Student: The target is a reductase C-terminal domain-containing protein from Pseudomonas, possibly just one domain of it: MPGFWSDQYDWSVQTVGVTTQPPPSASRALACGGRLLFYLDAQQRLQGACGLALGNSVAKDIKLCERLIVARTPLSVTMLNDPECSLKQLLRL

The starting binder is a nanobody: EVQLVESGGGLVQAGESLRLSCAASGSISRYLAVGWYRQPPGKQREGVAAIFSNGDALYAESVKGRFAISKANAKNTVYLQMNSLRPEDTAVYYCKVFTFGDGYWGQGTQVTVSS

In silico complex, binder last:
């Protein structure tokens, strides 16, 4: 395997939970230049998330999404769409 | 699996435009994103643009303002409009679907921009 360069020049996908259907209900831009998509169930609970960003830059957000999935707290699409609304803050609800 | 076929490449002069197409054998609306990479001669493959399932787009800094990505879900096709082309845009352009696994690549289309 030619491991001669790092993923910092390549976009990578990280996912957690169920992301096949339905289409994502919310998304936000990331400071790193990527995006994070949120998949909600019919009760507005996070069932999955997908991020596309350079290298490993979305990993922290995906980890927080995993915790939100486990919490099963209904989430606001407006708050998820707002990049100024911290995912950590959503965990305290 | 999905098959991807790129088209629209060719030889153009600097300052001209080209539109690339990526036709998919199946529905593109169920993937996280569909996008374009390019491999310049003798260099590593690099990301160019991607369009997410919700229509949002992501661009490499080197192409912002010159390239535009779009999609037609009914035609299972993604487009890359490339304006104000420069010799450094010369590369093989590859379509890629981003999935929850390794993704799928097309075979590429050559774009050559002469000065």
């Amino acid at each position: 395997m030619p491991g001669f360069w790092s993923d910092q020049y390549d976009w990578s996908v990280q996912t957690v939970g169920v992301t096949t259907q339905p289409p994502p209900s919310a998304s936000r831009a990331l400071a790193c230049g990527g995006r994070l998509l949120f998949y909600l169930d019919a009760q507005q609970r996070l069932q999955g998330a997908c991020g596309l960003a350079l290298g490993n830059s979305v990993a922290k957000d995906i980890k927080l999404c995993e915790r939100l999935i486990v919490a099963r707290t209904p989430l606001s699409v407006t708050m998820l769409n707002d990049p100024e609304c911290s995912l950590k803050q959503l965990l305290r609800l | 699996e999905v098959q991807l076929v790129e088209s629209g490449g060719g030889l153009v002069q600097a300052g001209e435009s080209l539109r690339l197409s990526c036709a998919a054998s199946g529905s593109i609306s169920r993937y996280l994103a569909v996008g374009w990479y390019r491999q310049p001669p003798g260099k590593q493959r690099e990301g160019v643009a991607a369009i997410f399932s919700n229509g949002d787009a992501l661009y490499a800094e080197s192409v912002k303002g010159r390239f535009a990505i779009s999609k037609a879900n009914a035609k299972n096709t993604v487009y890359l409009q490339m304006n104000s082309l420069r010799p450094e845009d010369t590369a093989v352009y590859y379509c890629k679907v981003f999935t929850f696994g390794d993704g799928y690549w097309g075979q590429g289309t050559q774009v050559t921009v002469s000065s």

How does it sit?

Tutor: All structures and outcomes here come from prediction, with no affinity measured. Numbering runs sequentially along each chain.

The nanobody lies against the target's strands. Its Leu32, Ala50, Phe52, Leu58 and Phe98 cover a hydrophobic patch of target Trp11, Val13, Leu37, Cys50 and Leu52. Framework Tyr37 hydrogen-bonds to target Asp10 and the Trp11 backbone. In CDR2, Asn54 and Asp56 hydrogen-bond to target Ser27, and Asp56 forms a salt bridge with target Arg35.

Student: What happens with L32N and L58Y? Leu32 in CDR1 touches target Val13, Leu37 and Cys50, and Leu58 in CDR2 touches target Trp11 and Leu52.

Tutor: That design ranks far lower, with no reliable pose. Asparagine may suit the greasy patch poorly and tyrosine may be too bulky, but their effects can't be separated.

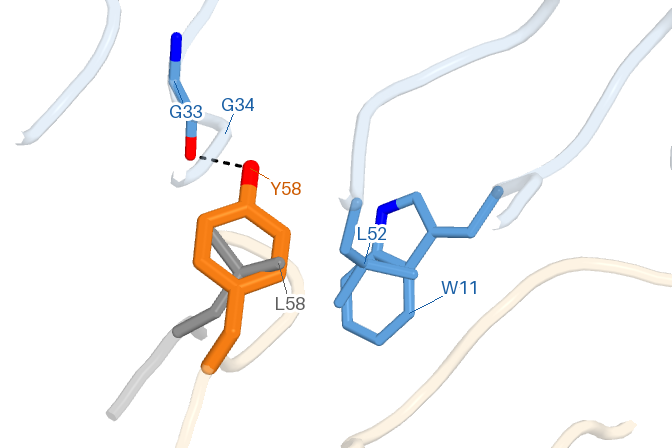
L58Y near target Trp11, Gly33, Gly34 and Leu52, with the old side chain gray, the new one orange and target residues blue. Dashes in these pictures mark polar contacts in a single prediction; a bond that most other predictions lack is treated as absent in the text.

Student: And L58F alone, replacing that leucine against target Trp11 and Leu52?

Tutor: It scores below the start, and its placement is uncertain. Phenylalanine is still hydrophobic, so its larger, rigid ring is the likelier problem.

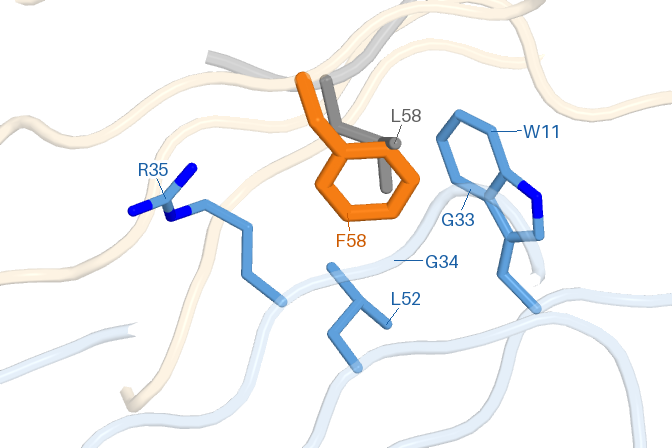
L58F beside target Trp11, Arg35 and Leu52.

Student: How about L32P with F52E? Leu32 rests on target Val13, Leu37 and Cys50, and CDR2's Phe52 on target Arg35, Leu37 and Leu52.

Tutor: The pair is predicted to be very harmful, and no convincing complex emerges. Proline could distort CDR1, while glutamate would bring charge against the target's leucines.

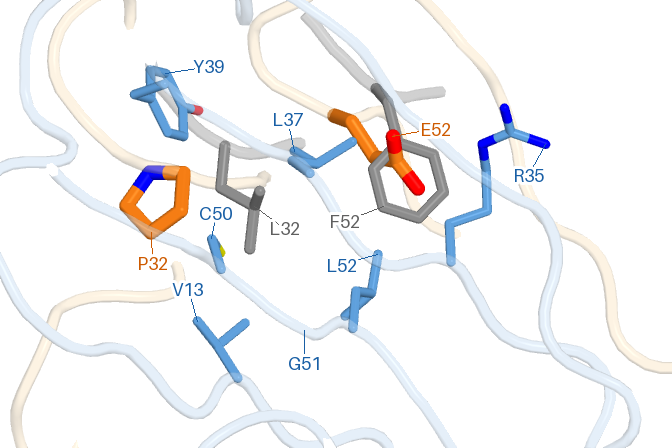
F52E and L32P with target Val13, Arg35, Leu37 and Leu52.

Student: In CDR3, Phe100 contacts target Thr15, Thr19 and Cys50. What does F100M do?

Tutor: It comes out ahead in the prediction and becomes the working design. Met100 keeps only Thr15 of those partners, so contacts don't explain the gain. A flexible chain may simply fit more easily.

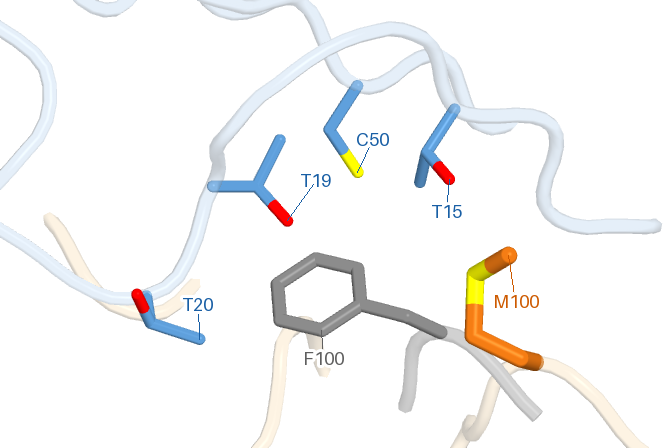
F100M near target Thr15, Thr19 and Cys50.

Student: What about F52Y with N54D? Phe52 covers target Arg35, Leu37 and Leu52, and Asn54 now lies against target Pro24.

Tutor: This scores far below the working design, without a trustworthy pose. Burying a hydroxyl could be costly, as could adding an acid near the binder's Asp56.

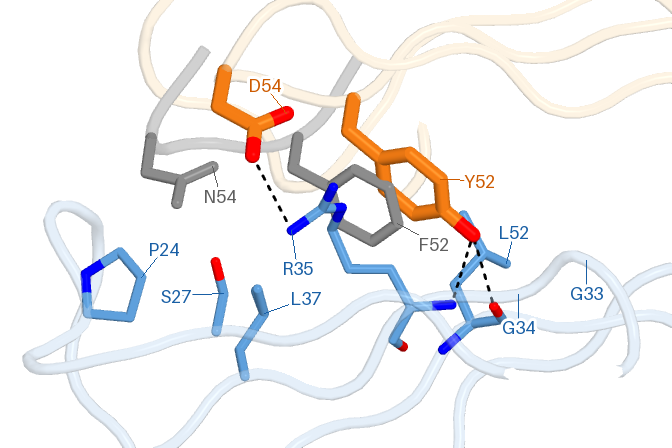
F52Y and N54D with target Pro24, Arg35, Leu37 and Leu52.

Student: Lys96 in CDR3 only grazes target Asp10 and Trp11. How does K96L fare?

Tutor: It is predicted to bind worse. Leu96 brushes target Gln8, the binder shifts, and despite new contacts elsewhere Tyr37 loses its hydrogen bonds to target Asp10 and Trp11. The lysine's charge near Asp10 may help hold that arrangement.

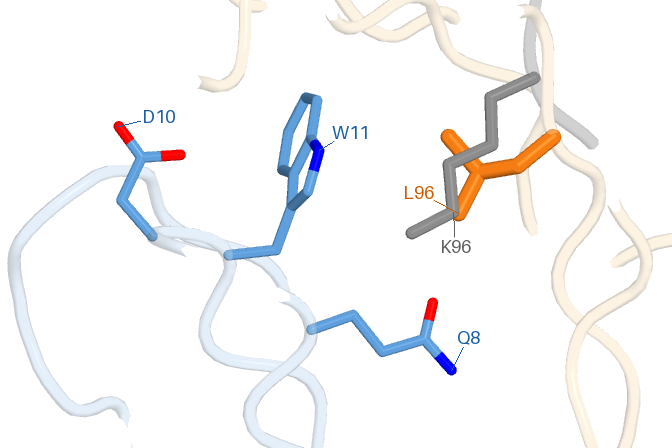
K96L near target Gln8, Asp10 and Trp11.

Student: And L58D with F98L? Leu58 meets target Trp11, Gly34 and Leu52, and CDR3's Phe98 meets target Trp11, Val13 and Leu52.

Tutor: The design ranks lower. Asp58 touches target Gly33 and hydrogen-bonds to the Gly34 backbone, while Leu98 retains only target Trp11. Binder Tyr37 also loses its backbone partner on Trp11. Thinner coverage of the patch may be responsible, though neither swap is isolated.

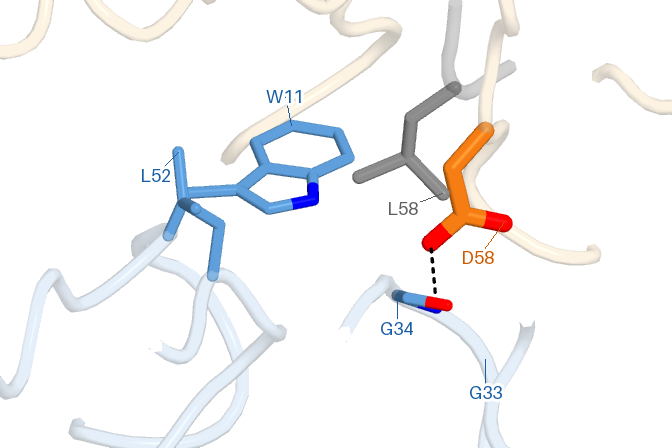
L58D with target Trp11, Gly33, Gly34 and Leu52.

Student: What if N54S shortens the asparagine lying on target Pro24?

Tutor: That is predicted to be harmful. Ser54 has no lasting contact, and binder Asp56 loses its hydrogen bond to target Ser27. Serine is probably too short to support this part of the loop.

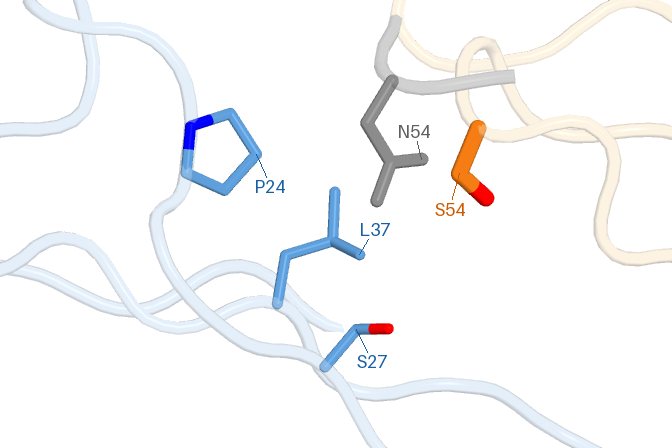
N54S near target Pro24, Ser27 and Leu37.

Student: How does F52R do, replacing the ring on target Arg35, Leu37 and Leu52?

Tutor: It falls far behind in the prediction, with no dependable placement. A positive charge likely suits neither the leucines nor the target's own arginine.

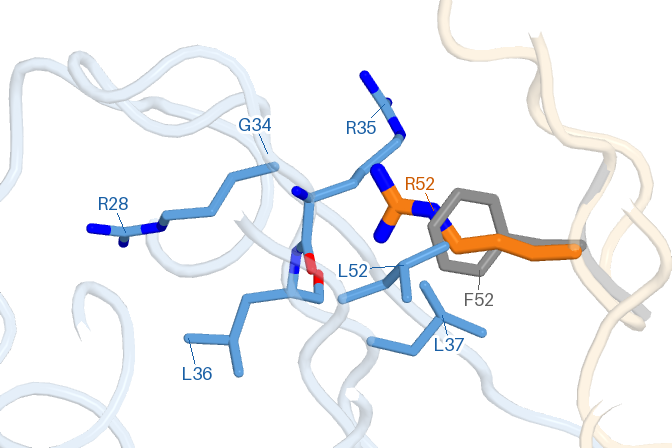
F52R, laid onto the earlier design's pose, near target Arg35, Leu37 and Leu52.

Student: Ala50 in CDR2 sits on target Trp11. What about A50V?

Tutor: It scores below the working design. Val50 contacts target Leu52 instead of Trp11. Branching so close to the backbone may fit awkwardly against the tryptophan.

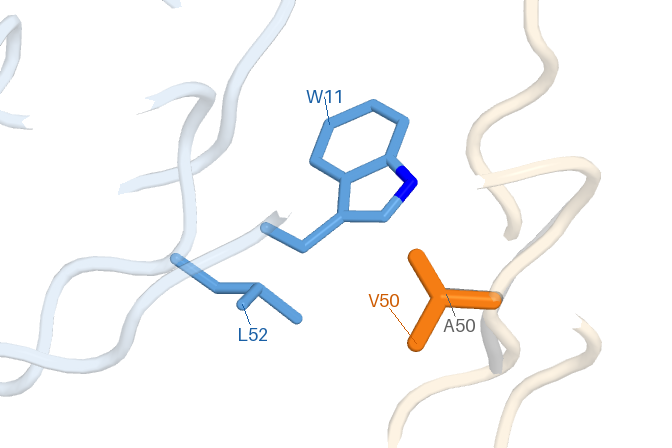
A50V beside target Trp11 and Leu52.

Student: And S53R, where the CDR2 serine just skims target Pro24, Leu37 and Tyr39?

Tutor: It is predicted to bind worse. Arg53 hydrogen-bonds to the target's Thr19 backbone, while in the framework Arg45 gains target Pro2 and Gln44 leaves target Trp5. Fitting the long side chain may cost more than its bond returns.

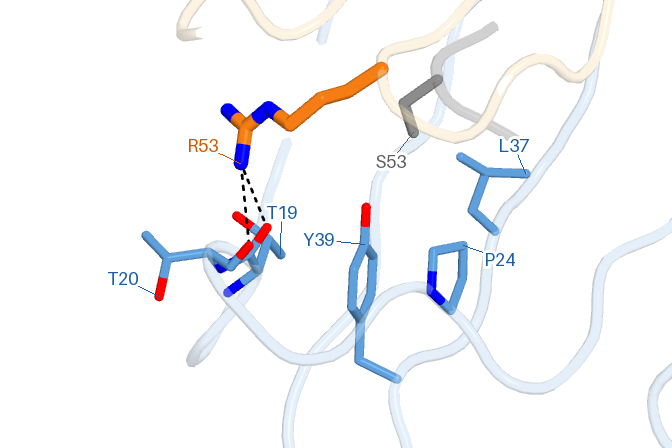
S53R with target Thr19, Pro24, Leu37 and Tyr39.

Student: What does F52L make of the phenylalanine's site on target Arg35, Leu37 and Leu52?

Tutor: It ranks higher and joins F100M in the working design. The new leucine packs against both target leucines. Binder Asn54 reaches target Leu37 and Leu58 reaches target Arg35, although Tyr37 and Leu58 stop packing against target Trp11. A smaller, still nonpolar side chain probably lets CDR2 settle better.

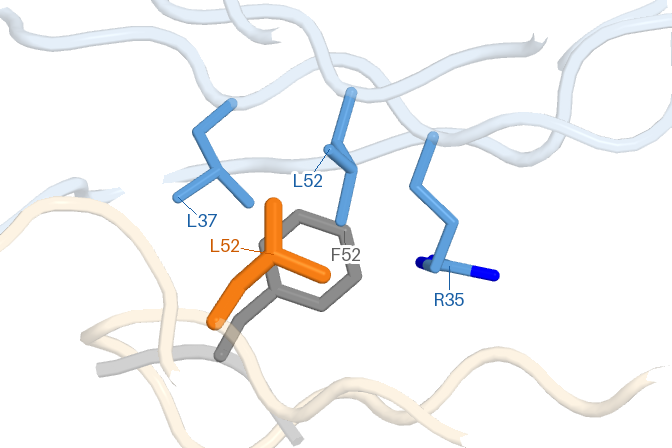
F52L against target Arg35, Leu37 and Leu52.

Student: What about D56S with L58S? Asp56 has its hydrogen bond to target Ser27 and salt bridge to Arg35, and Leu58 touches target Gly34, Arg35 and Leu52.

Tutor: Together they are predicted to be helpful, and both enter the working design. Ser56 rests on target Arg35 without the salt bridge. Ser58 meets target Trp11 and hydrogen-bonds to the Gly33 backbone. The binder's Trp36 gains a backbone hydrogen bond to target Trp11, and Tyr37 packs there again, while Phe98 leaves target Leu52 and Met100 leaves Thr15. Smaller side chains may let the framework draw closer, but neither swap can take the credit alone.

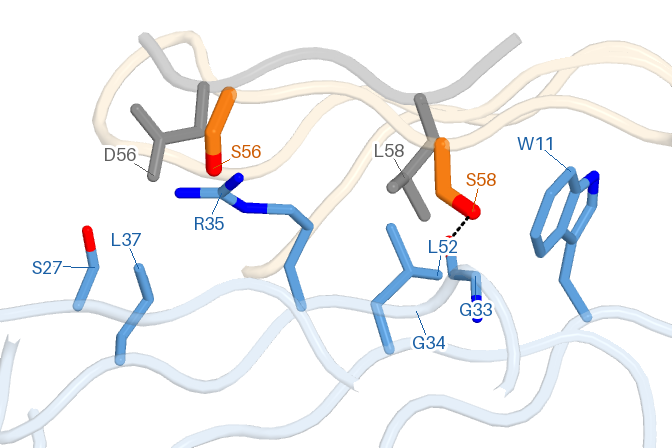
L58S and D56S with target Trp11, Ser27, Gly33 and Arg35.

Student: And S58D, replacing the serine that touches target Trp11 and bonds to Gly33?

Tutor: It ranks about level, so Ser58 stays. Asp58 keeps target Trp11 and bonds to the Gly34 backbone instead. Either short polar residue seems to serve, which hints that F98L drives the earlier paired loss, though the background differs.

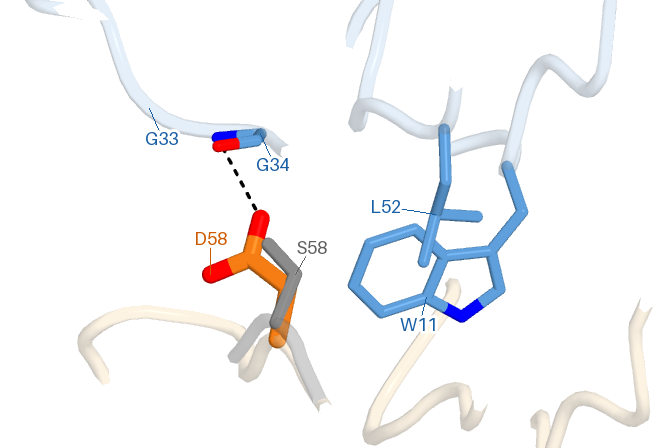
S58D beside target Trp11, Gly33 and Gly34.

Student: How about L52Y with S58L? Binder Leu52 now touches target Arg35, Leu37 and Leu52, and Ser58 has target Trp11 and Gly33.

Tutor: This is predicted to bind much worse, and no clear pose appears. Leucine at 58 is workable in earlier designs, whereas both designs with Tyr52 drop sharply. That makes tyrosine the likelier cause, although it never appears alone.

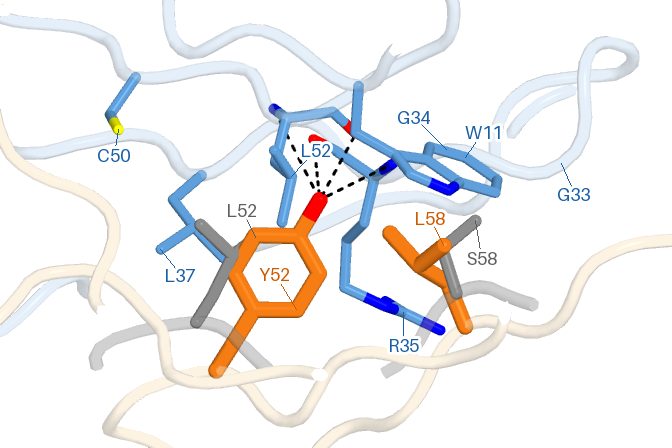
L52Y and S58L with target Trp11, Gly33, Arg35, Leu37 and Leu52.

Student: What of N54K and S56T, where Asn54 leans on target Leu37 and Ser56 on target Arg35?

Tutor: The design scores far below the working design. Thr56 keeps Arg35, but Lys54 leaves Leu37 and only brushes target Thr19, Thr20 and Tyr39. Packing gained elsewhere doesn't compensate. Lysine's length and charge may be the trouble, but threonine could contribute.

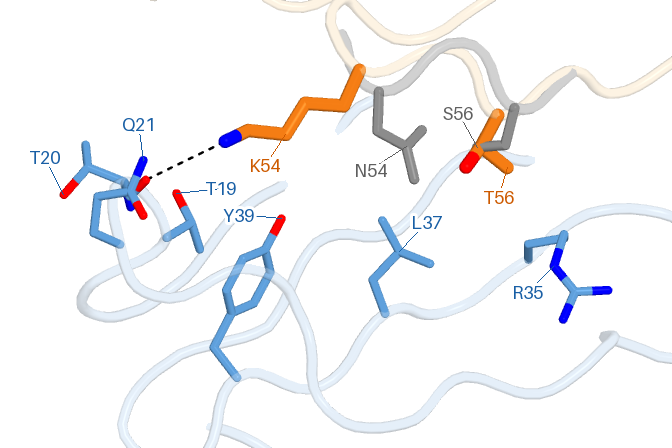
N54K and S56T near target Thr19, Arg35, Leu37 and Tyr39, with the old binder laid onto the new pose.

Student: Gly35 in CDR1 makes only glancing contact with target Trp11. What does G35K do?

Tutor: It ranks much lower and yields no credible pose. Glycine probably leaves room for the tryptophan, which lysine would crowd.

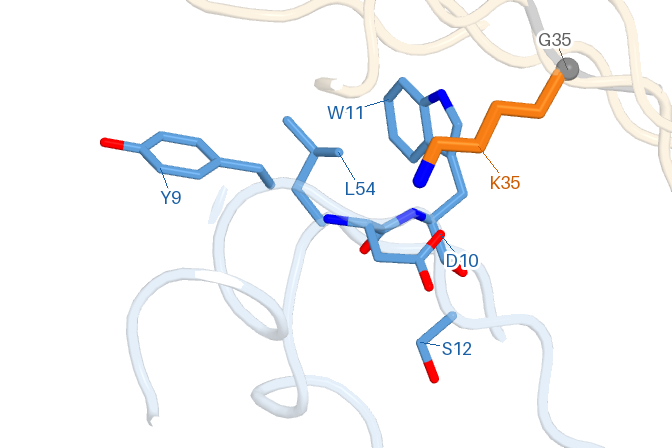
G35K, laid onto the earlier design's pose, near target Asp10 and Trp11.

Student: And A50L with S56G? Ala50 touches target Trp11 and Leu52, and Ser56 touches target Arg35.

Tutor: The pair is predicted to be harmless but no improvement, so the working design stands. Leu50 packs against target Trp11 and Gly56 has no stable partner. The pose is different, so this doesn't show that leucine fits where alanine sits.

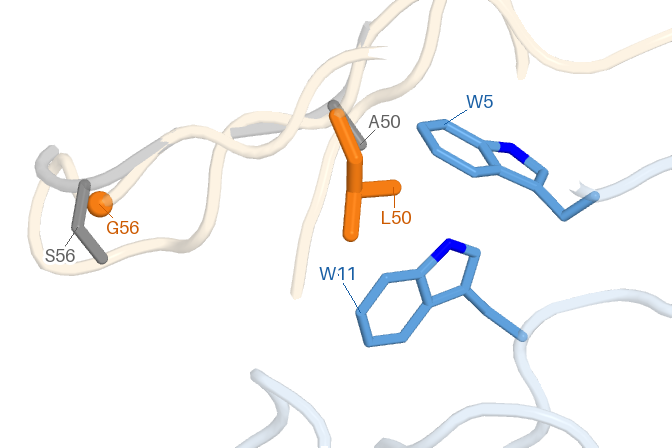
A50L and S56G with target Trp5 and Trp11, the old binder laid onto the new pose.

Student: Which design is best overall?

Tutor: The one carrying F52L, D56S, L58S and F100M. It ranks far above the start, with a moderately confident predicted interface: EVQLVESGGGLVQAGESLRLSCAASGSISRYLAVGWYRQPPGKQREGVAAILSNGSASYAESVKGRFAISKANAKNTVYLQMNSLRPEDTAVYYCKVFTMGDGYWGQGTQVTVSS

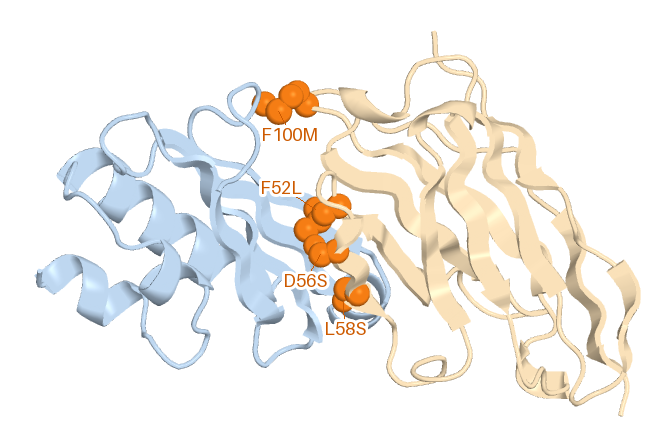
The whole final complex, with the target pale blue, the binder pale orange and side chains that differ from the start as orange spheres.

Student: So what does this target want from a binder?

Tutor: The predictions favor a close fit around target Trp11. Binder Tyr37 and the backbones of Trp36 and Ala49 hydrogen-bond to it, and Ala50, Ser58 and Phe98 pack against it. Tyr37 also holds target Asp10, while Gln44, Glu46 and Gly47 meet target Tyr9. Nearby, glycine at binder position 35 and lysine at 96 are worth keeping.

The hydrophobic patch appears to want nonpolar partners: binder Leu32 and Phe98 on target Val13, and leucine at 52 on target Leu37 and Leu52. Around it, the predictions favor asparagine at binder position 54, a small residue at 56, a short polar one at 58, and methionine over phenylalanine at 100. The salt bridge to target Arg35 seems dispensable.

They disfavor charge, and probably tyrosine, at binder position 52, aromatic rings at 58, valine at 50, and long basic side chains at 35, 53 and probably 54.